The chemical problem at this site was how to cover methionines, a tryptophan and a leucine while also satisfying the histidine, glutamine, lysines and arginines around them. Burying greasy side chains pays, but burying a polar group without a partner costs. The target was a restriction endonuclease type IV Mrr domain-containing protein, possibly just one domain of it, and the binder was a nanobody.

Target sequence: MRNSSESKEHAELINMMVRHFIGQGARNVRADISGVTTPDVIHGTKQDHVPDLTVDKNGTRIILEAETSSTISDSHTASQWSLFSDAAQKAGGEFHVVVPKGYRGEAQQRATALAIKVHTIWTLS

Starting nanobody: QVQLVESGGGLVQAGGSLRLSCAASGFTVSDYWMYWYRQAPGKEREWVAAIFDDDDFTEYADSVKGRFTISRDNAKNTVYLQMNSLKPEDTAVYYCYVFGLRDYWGQGTQVTVSA

Computed backbone of the complex, before any changes:
């Protein structure tokens, strides 16, 4: 479980992505933050996951997951990313990830190791 | 103190080009996402372009894609908007915006494109 500092960092990454997408006119914004509708569960064959953020932008469904510097290599993260990447592809949508500044390379290495597609890796300070 | 100063606007004929500048102070432009917005008379501000953490990571509104290019010079702490193939509908006040800090907008720079 994340400590208090990591929980705040994770929530802030989600909140900033929500602000970004709303500012660009995206629709159906759902996120795991206070005051926003929670995203729908995505069902896997072994385990279900709820994404951190889903939106519709320019007719494209985006599923987005936020990771802190310490969670990119977790086994839980592997399960989430694999499920969300597959779900996005099947829906004709996109799987995105947001990580702290400086961790784009680590996130890209993780996606490559998992043999999954991440359409966009966002980095935020 | 965060400050954004836009410049480079002016009057240009359709088909022409302009380069806008946004000089930033009080923060480092490479640490934040930087946006351009524009507002035509009687209309809402609309997003035009963004440059994210990587100089190659940019996005554009459909109406300007292929004609406008956002870039930055980190040594000068400045963001640019290169506007090519300008059309009368590009006429607007153009604003620079820093994402992730308080809602701070510059004063804008007027671009007028004549037929």
């Amino acid at each position: 479980m994340r400590n208090s500092s990591e929980s705040k960092e994770h929530a802030e990454l989600i909140n900033m992505m929500v602000r970004h997408f709303i500012g660009q006119g995206a629709r159906n914004v759902r996120a795991d933050i206070s005051g926003v509708t929670t995203p729908d569960v995505i069902h896997g064959t072994k385990q279900d996951h709820v994404p951190d953020l889903t939106v519709d932008k320019n007719g494209t469904r985006i599923i987005l997951e936020a990771e802190t510097s310490s969670t990119i290599s977790d086994s839980h993260t592997a399960s989430q990313w694999s499920l969300f990447s597959d779900a996005a592809q099947k829906a004709g949508g996109e799987f995105h990830v947001v990580v702290p500044k400086g961790y784009r390379g680590e996130a890209q290495q993780r996606a490559t190791a998992l043999a999954i597609k991440v359409h966009t890796i966002w980095t935020l300070s | 103190q965060v400050q954004l100063v836009e410049s480079g606007g002016g009057l240009v004929q359709a088909g022409g080009s302009l380069r806008l500048s946004c000089a930033a102070s009080g923060f480092t432009v490479s640490d934040y996402w930087m946006y351009w917005y524009r507002q035509a008379p009687g209309k809402e501000r609309e997003w035009v372009a963004a440059i994210f953490d990587d100089d190659d990571f940019t996005e554009y509104a459909d109406s300007v894609k292929g004609r406008f290019t956002i870039s930055r010079d980190n040594a000068k702490n400045t963001v640019y908007l290169q506007m090519n193939s300008l059309k009368p509908e590009d006429t607007a006040v153009y604003y620079c915006y820093v994402f992730g800090l308080r809602d701070y907008w510059g004063q804008g720079t007027q671009v007028t494109v004549s037929a």

Numbering runs sequentially along each chain rather than by an antibody scheme. All structures and binding effects here were computed, and none was measured.

In the starting model, the binder's W33 lay against target M17, H20, W122 and L124, with F52 and F57 also on W122 and F99 on the helical M16, R19 and H20. The binder's D31, Y35, D53 and E59 supplied polar contacts. Each design was made from the running best, initially this sequence, and compared with it.

In the F99→G variant, predicted recognition of the target was far poorer. The CDR3 phenylalanine had rested on target M16, R19 and H20, and with glycine the model found no reliable binding mode. Removing the side chain presumably left that helical surface uncovered and made the loop floppier.

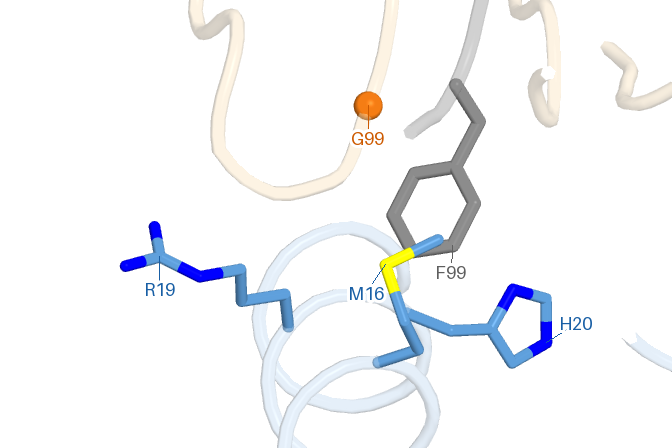
F99→G near target M16, R19 and H20, with the old side chain in gray, the new one in orange and target residues in blue. The close-ups each come from a single predicted structure, whose polar contacts are dashed; only those that persist from model to model count as bonds in the text.

With D53→L, the binder was predicted to hold the target much less firmly. This CDR2 aspartate had hydrogen bonded to target T123, and the mutant could not be placed with confidence. Leucine has a similar branched shape but cannot make that bond, which probably mattered.

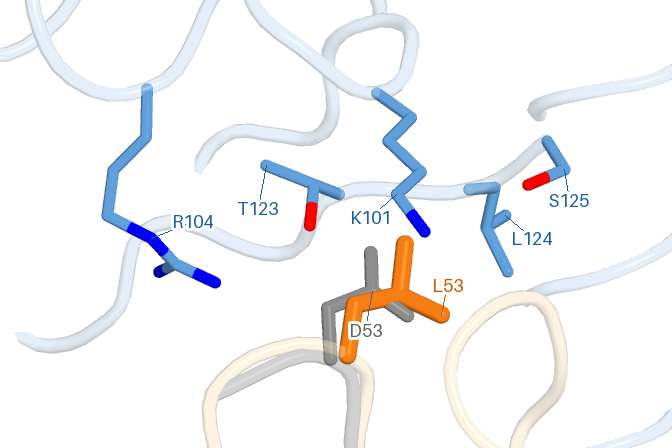
D53→L laid onto the earlier pose, with target K101, R104, T123, L124 and S125.

The model said D31→S greatly weakened the interface. In CDR1, D31 had formed a salt bridge with target K101 and a backbone hydrogen bond to S125. The serine variant had no dependable pose. Since serine could in principle keep a backbone bond, the missing charge was the likelier cause.

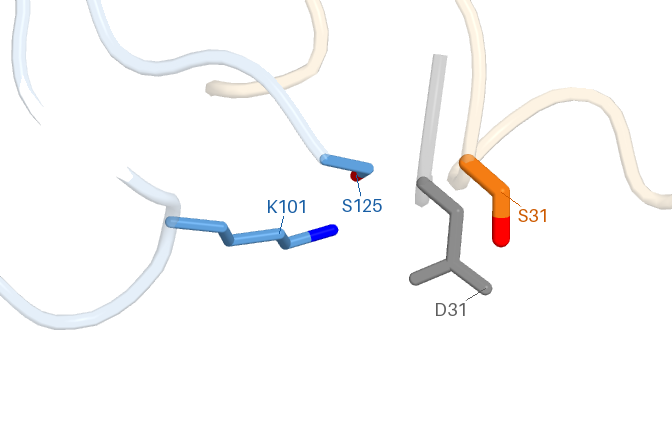
D31→S beside target K101 and S125.

In terms of predicted binding, F99→L was a large improvement over the running best. Leucine covered the same target residues as phenylalanine, M16, R19 and H20, while the binder's S30 lost its backbone hydrogen bond to target K101. Those contacts did not explain the gain, though a smaller, nonplanar hydrophobe may have fitted the helix more comfortably. L99 was carried forward.

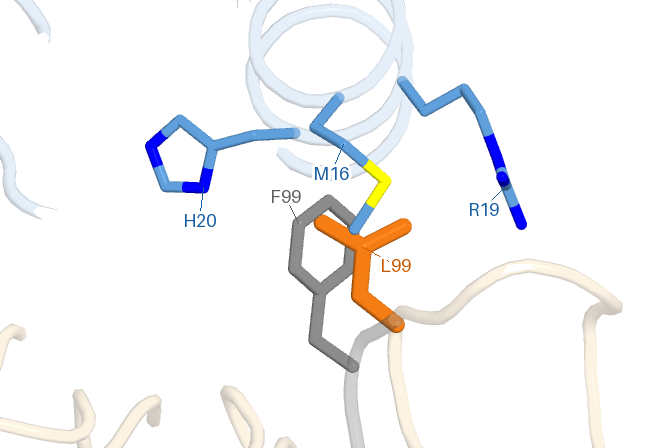
F99→L against target M16, R19 and H20.

In the variant combining S30→D, F52→T and E59→H, computed recognition was far poorer, and no convincing complex emerged. S30 had only grazed target K101. In CDR2, however, F52 had covered target H20 and W122, and E59 had bonded to Q24 and paired with K57. Losing either the ring or the acid could have hurt, and this design could not separate them.

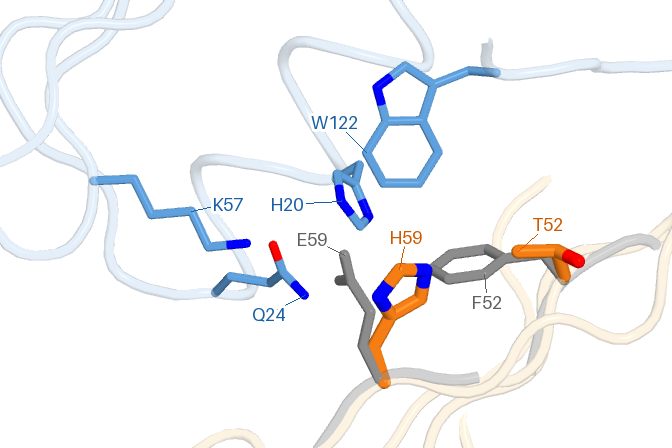
E59→H and F52→T laid onto the earlier pose, with target H20, Q24, K57 and W122.

With L99→N, G100→A and R102→K together in CDR3, the modelled binder held the target much less firmly. Beforehand, L99 had covered the target helix, the backbone of G100 had bonded to target R19, and R102 had just brushed that arginine. Afterwards the pose was uncertain. A polar amide replacing leucine was a plausible culprit, but so was a methyl group restricting the glycine's backbone.

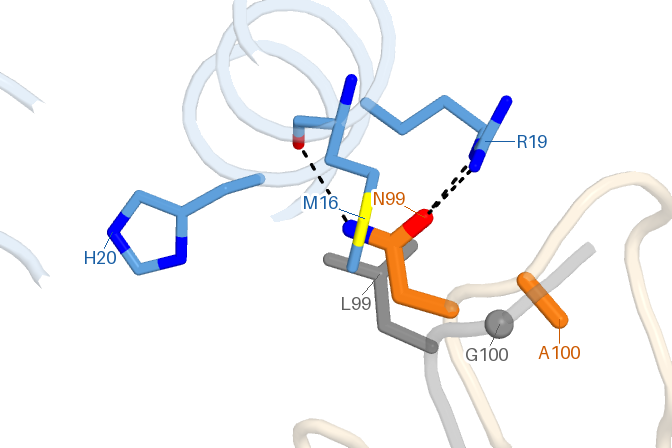
L99→N and G100→A near target M16, R19 and H20.

The model said D53→Y weakened the interface severely, and it offered no trustworthy pose. In the running best, D53 made only marginal contact with target T123, so a lost bond was not an adequate explanation. Tyrosine may have been too long for the space, or the negative charge may have been useful near the target's basic residues.

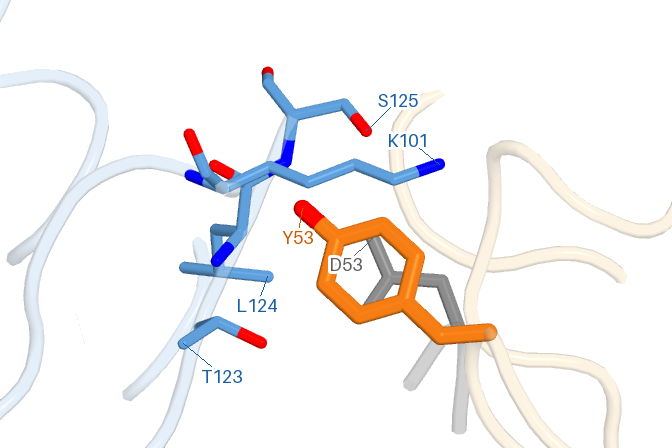
D53→Y laid onto the earlier pose, with target K101, T123, L124 and S125.

For predicted binding, D54→W was a large step backward from the running best. This CDR2 aspartate had no stable contact with the target, whereas tryptophan reached target R104, W122 and T123. Meanwhile the binder's F57 came off target T120 and W122. The new ring seemed to gain its contacts at the expense of existing packing.

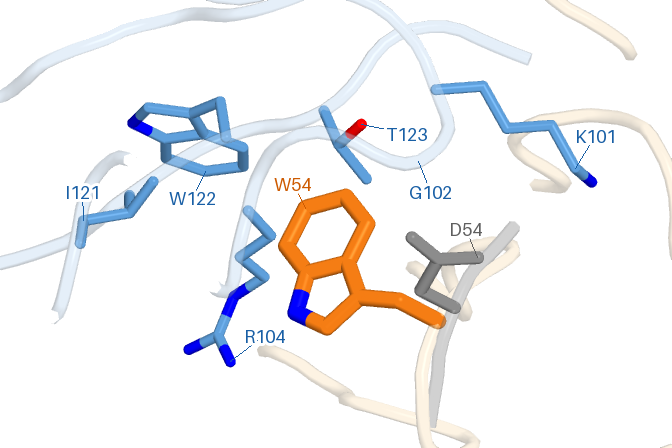
D54→W among target K101, G102, R104, I121, W122 and T123.

In the D31→G, Y97→R and G100→T variant, recognition was predicted to be far poorer, with no well-defined complex. The mutations removed the acid paired with target K101, put a positive charge where Y97 had skimmed target R19, and placed a branched residue where the glycine backbone had bonded to R19. The earlier serine result suggested that losing D31 could have been enough, without clearing the other mutations.

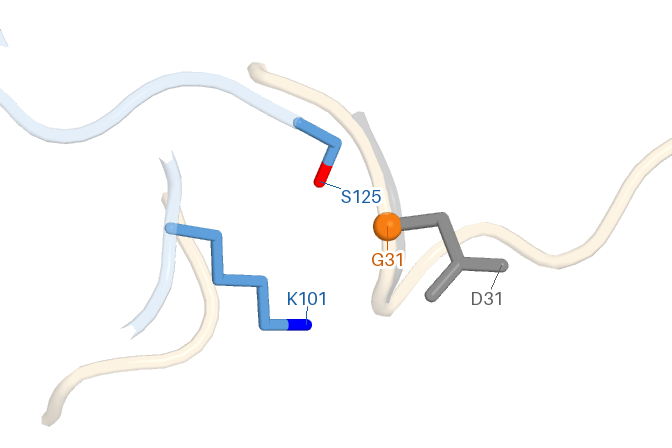
D31→G laid onto the earlier pose, with target K101 and S125.

With W33→P, G100→P and L101→F, the binder's computed hold on the target was much looser, and its position was unresolved. W33 in CDR1 had spanned target M17, H20, W122 and L124 while hydrogen bonding to the backbone of T123. Proline could replace neither that surface nor that donor, and at position 100 it may have disrupted the backbone bond to target R19. The binder's L101 had been peripheral, near target E12 and R19. No single mutation could be blamed.

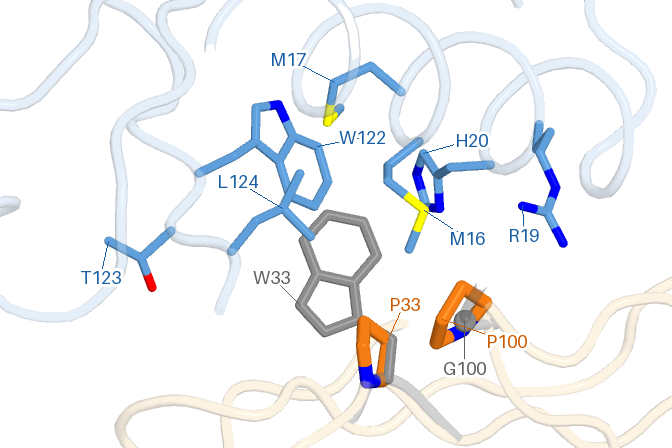
W33→P and G100→P laid onto the earlier pose, with target M16, M17, R19, H20, W122, T123 and L124.

The model said W33→L, F52→K and L99→W together greatly weakened the interface. The nanobody also moved to a different pose. L33 and K52 merely brushed target V36 and S34, respectively, while W99 lay on target V18, I22, V29, A31, I33 and V36 and bonded to the V29 backbone. That extensive packing did not make up for leaving the original site, where both rings covering target W122 and H20 had been replaced.

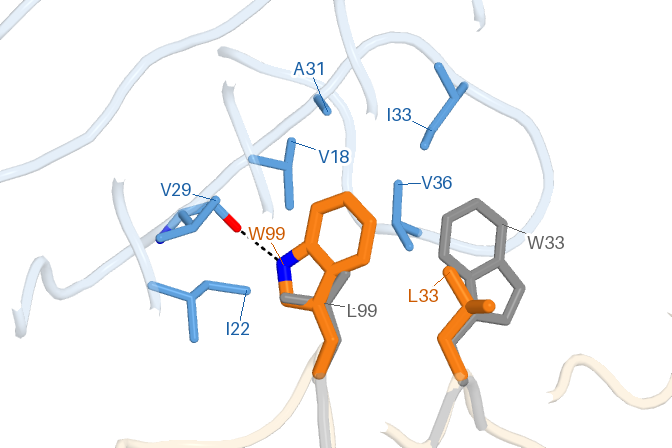
L99→W and W33→L, with the old binder laid onto the new pose near target V18, I22, V29, A31, I33 and V36.

In predicted binding, E59→S was a major step backward from the running best. Glutamate had provided a hydrogen bond to target Q24 and a salt bridge to K57, and without it the model could not settle on a pose. Serine is shorter and neutral, so reach, charge or both probably mattered.

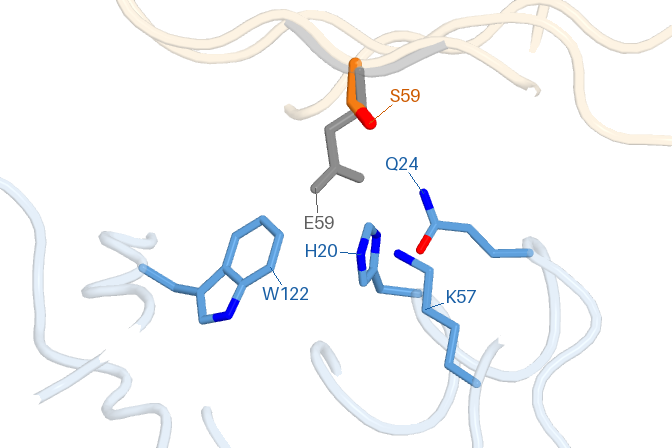
E59→S laid onto the earlier pose, with target H20, Q24, K57 and W122.

In the variant carrying D54→S, F57→A and E59→D, modelled recognition was far poorer and the docking was unreliable. D54 had lacked a steady partner, but alanine removed the ring that lay on target T120 and W122. Aspartate kept the charge at position 59 while shortening its reach toward target Q24 and K57. Either loss could have contributed.

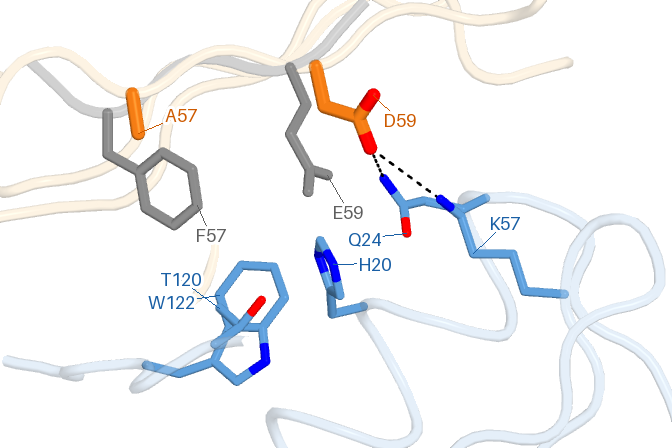
E59→D and F57→A near target H20, Q24, K57, T120 and W122.

With W33→F, D53→E and E59→D, the binder was expected to hold the target much less firmly. These conservative-looking mutations produced a different pose. F33 sat on target V36, E53 had no lasting partner, and D59 paired with target R19 while coming close to the like-charged E12. Keeping each residue's chemical class was not enough, perhaps because the original contacts depended on side-chain length and the indole's hydrogen bond.

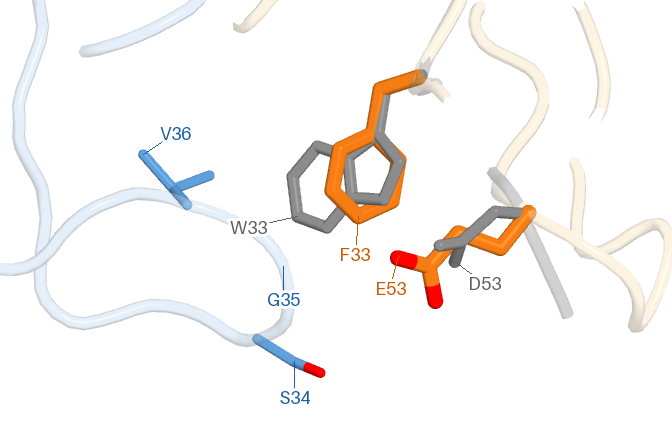
W33→F and D53→E, with the old binder laid onto the new pose near target S34, G35 and V36.

The model said F52→Y, D53→H and L101→D together strengthened the interface. Y52 kept the packing on target H20 and W122 and added a hydrogen bond to Q24, as its hydroxyl allowed. H53 lay against target K101, T123 and L124 and bonded to T123. The binder's D101 only grazed target R19, although its neighbor R102 gained a backbone bond to that residue. The credit could not be divided, and all three mutations were carried forward.

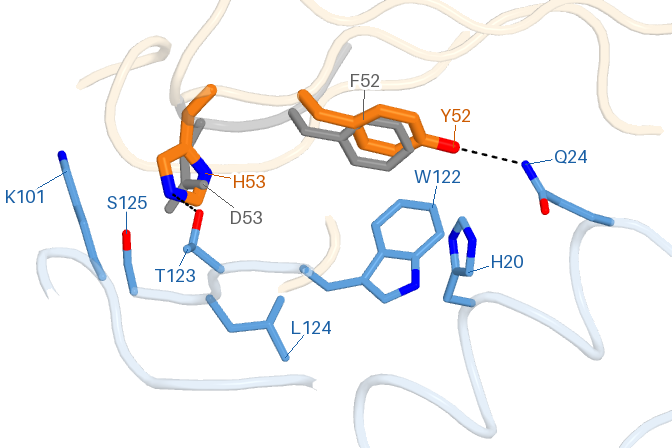
D53→H and F52→Y among target H20, Q24, K101, W122, T123, L124 and S125.

In terms of predicted binding, H53→D was an improvement over the running best. The restored aspartate gave up histidine's packing, kept the hydrogen bond to target T123 and formed a salt bridge with R104. The binder's Y32 and Y35 also gained packing on target S125 and H20, respectively. A compact acid apparently suited this spot better, which implied that the previous gain came from Y52, D101 or both. D53 was kept.

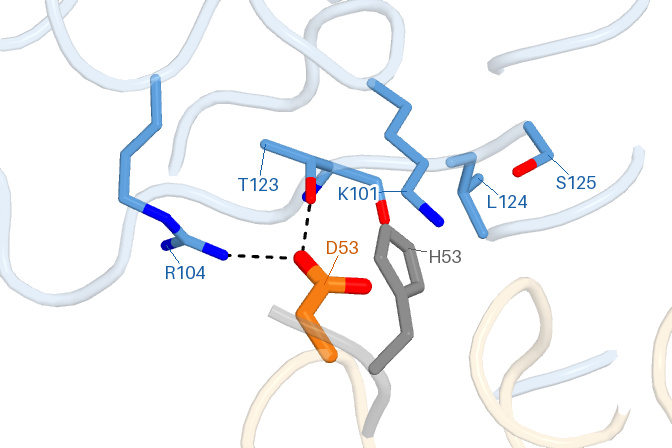
H53→D near target K101, R104, T123, L124 and S125.

In the F57→M variant, predicted recognition was intact, with no clear gain or loss. Methionine lay on target W122 as phenylalanine had, and the binder's D54 picked up a hydrogen bond to target T123. A flexible hydrophobe could evidently stand in for the ring here. The running best retained F57.

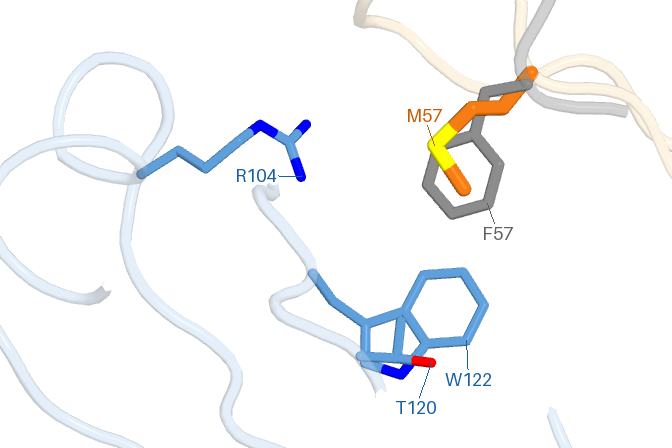
F57→M beside target R104, T120 and W122.

With L99→F, the binder was predicted to hold the target less firmly. Leucine had covered target M16 and R19, and phenylalanine extended that to H20 and L124. Elsewhere, the binder's F57 gained target T120 and Y97 bonded to target R19. However, Y32 and Y35 lost their packing, and the binder's D101 came close to the like-charged target E12. The larger ring may have shifted the binder unfavorably, consistent with the earlier preference for leucine, so L99 stayed.

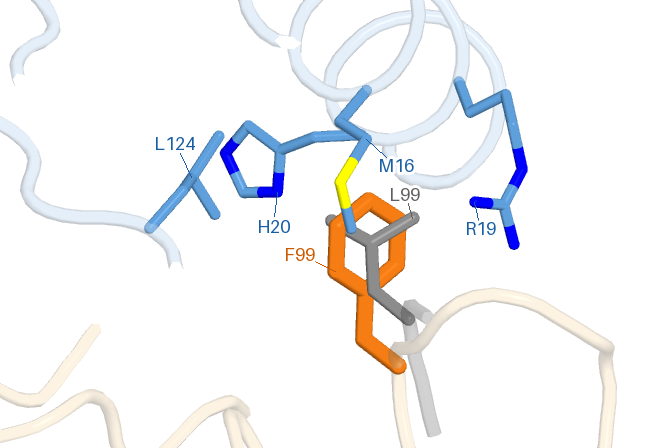
L99→F against target M16, R19, H20 and L124.

The best design overall therefore carried F52→Y, F99→L and L101→D. It had a confidently modelled interface and was predicted to bind far better than the starting nanobody.

Final sequence: QVQLVESGGGLVQAGGSLRLSCAASGFTVSDYWMYWYRQAPGKEREWVAAIYDDDDFTEYADSVKGRFTISRDNAKNTVYLQMNSLKPEDTAVYYCYVLGDRDYWGQGTQVTVSA

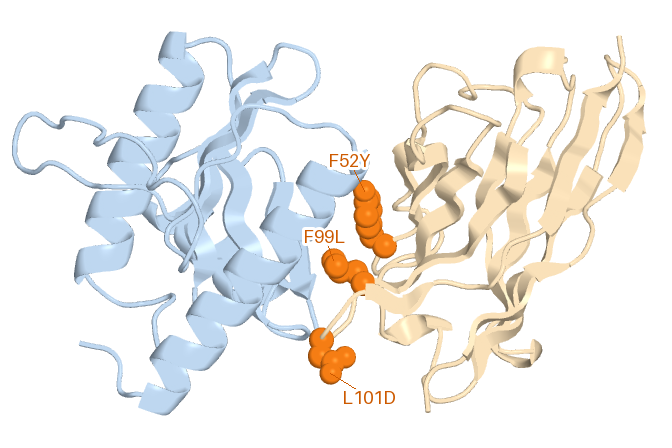
The whole final complex, with the target in pale blue, the binder in pale orange and side chains that differ from the start as orange spheres.

For this target, the predictions favored a hydrophobic center with closely fitted polar contacts around it. The binder's W33 bridged target M17, H20, W122 and L124 and bonded to the T123 backbone, although it was never mutated alone. The best design had tyrosine at binder position 52, covering target H20 and W122 while bonding to Q24, and Y35 also bonded to H20. Position 57 accepted phenylalanine or methionine against target W122. Position 99 did best with a medium-sized hydrophobe, leucine, on target M16 and R19.

At the edges, the predictions favored binder acids facing target bases: D31 for K101, D53 for R104 and nearby T123, and E59 for K57 and nearby Q24. Target R19 was met by the binder's G100 backbone and a salt bridge from D103, while the contribution of the binder's D101 remained unresolved. The changes to avoid, by these predictions, were serine at 31 or 59, leucine or tyrosine at 53, tryptophan at 54, and glycine or a return to phenylalanine at 99. Replacing W33 or G100 also looked risky, though that evidence came only from combined mutations.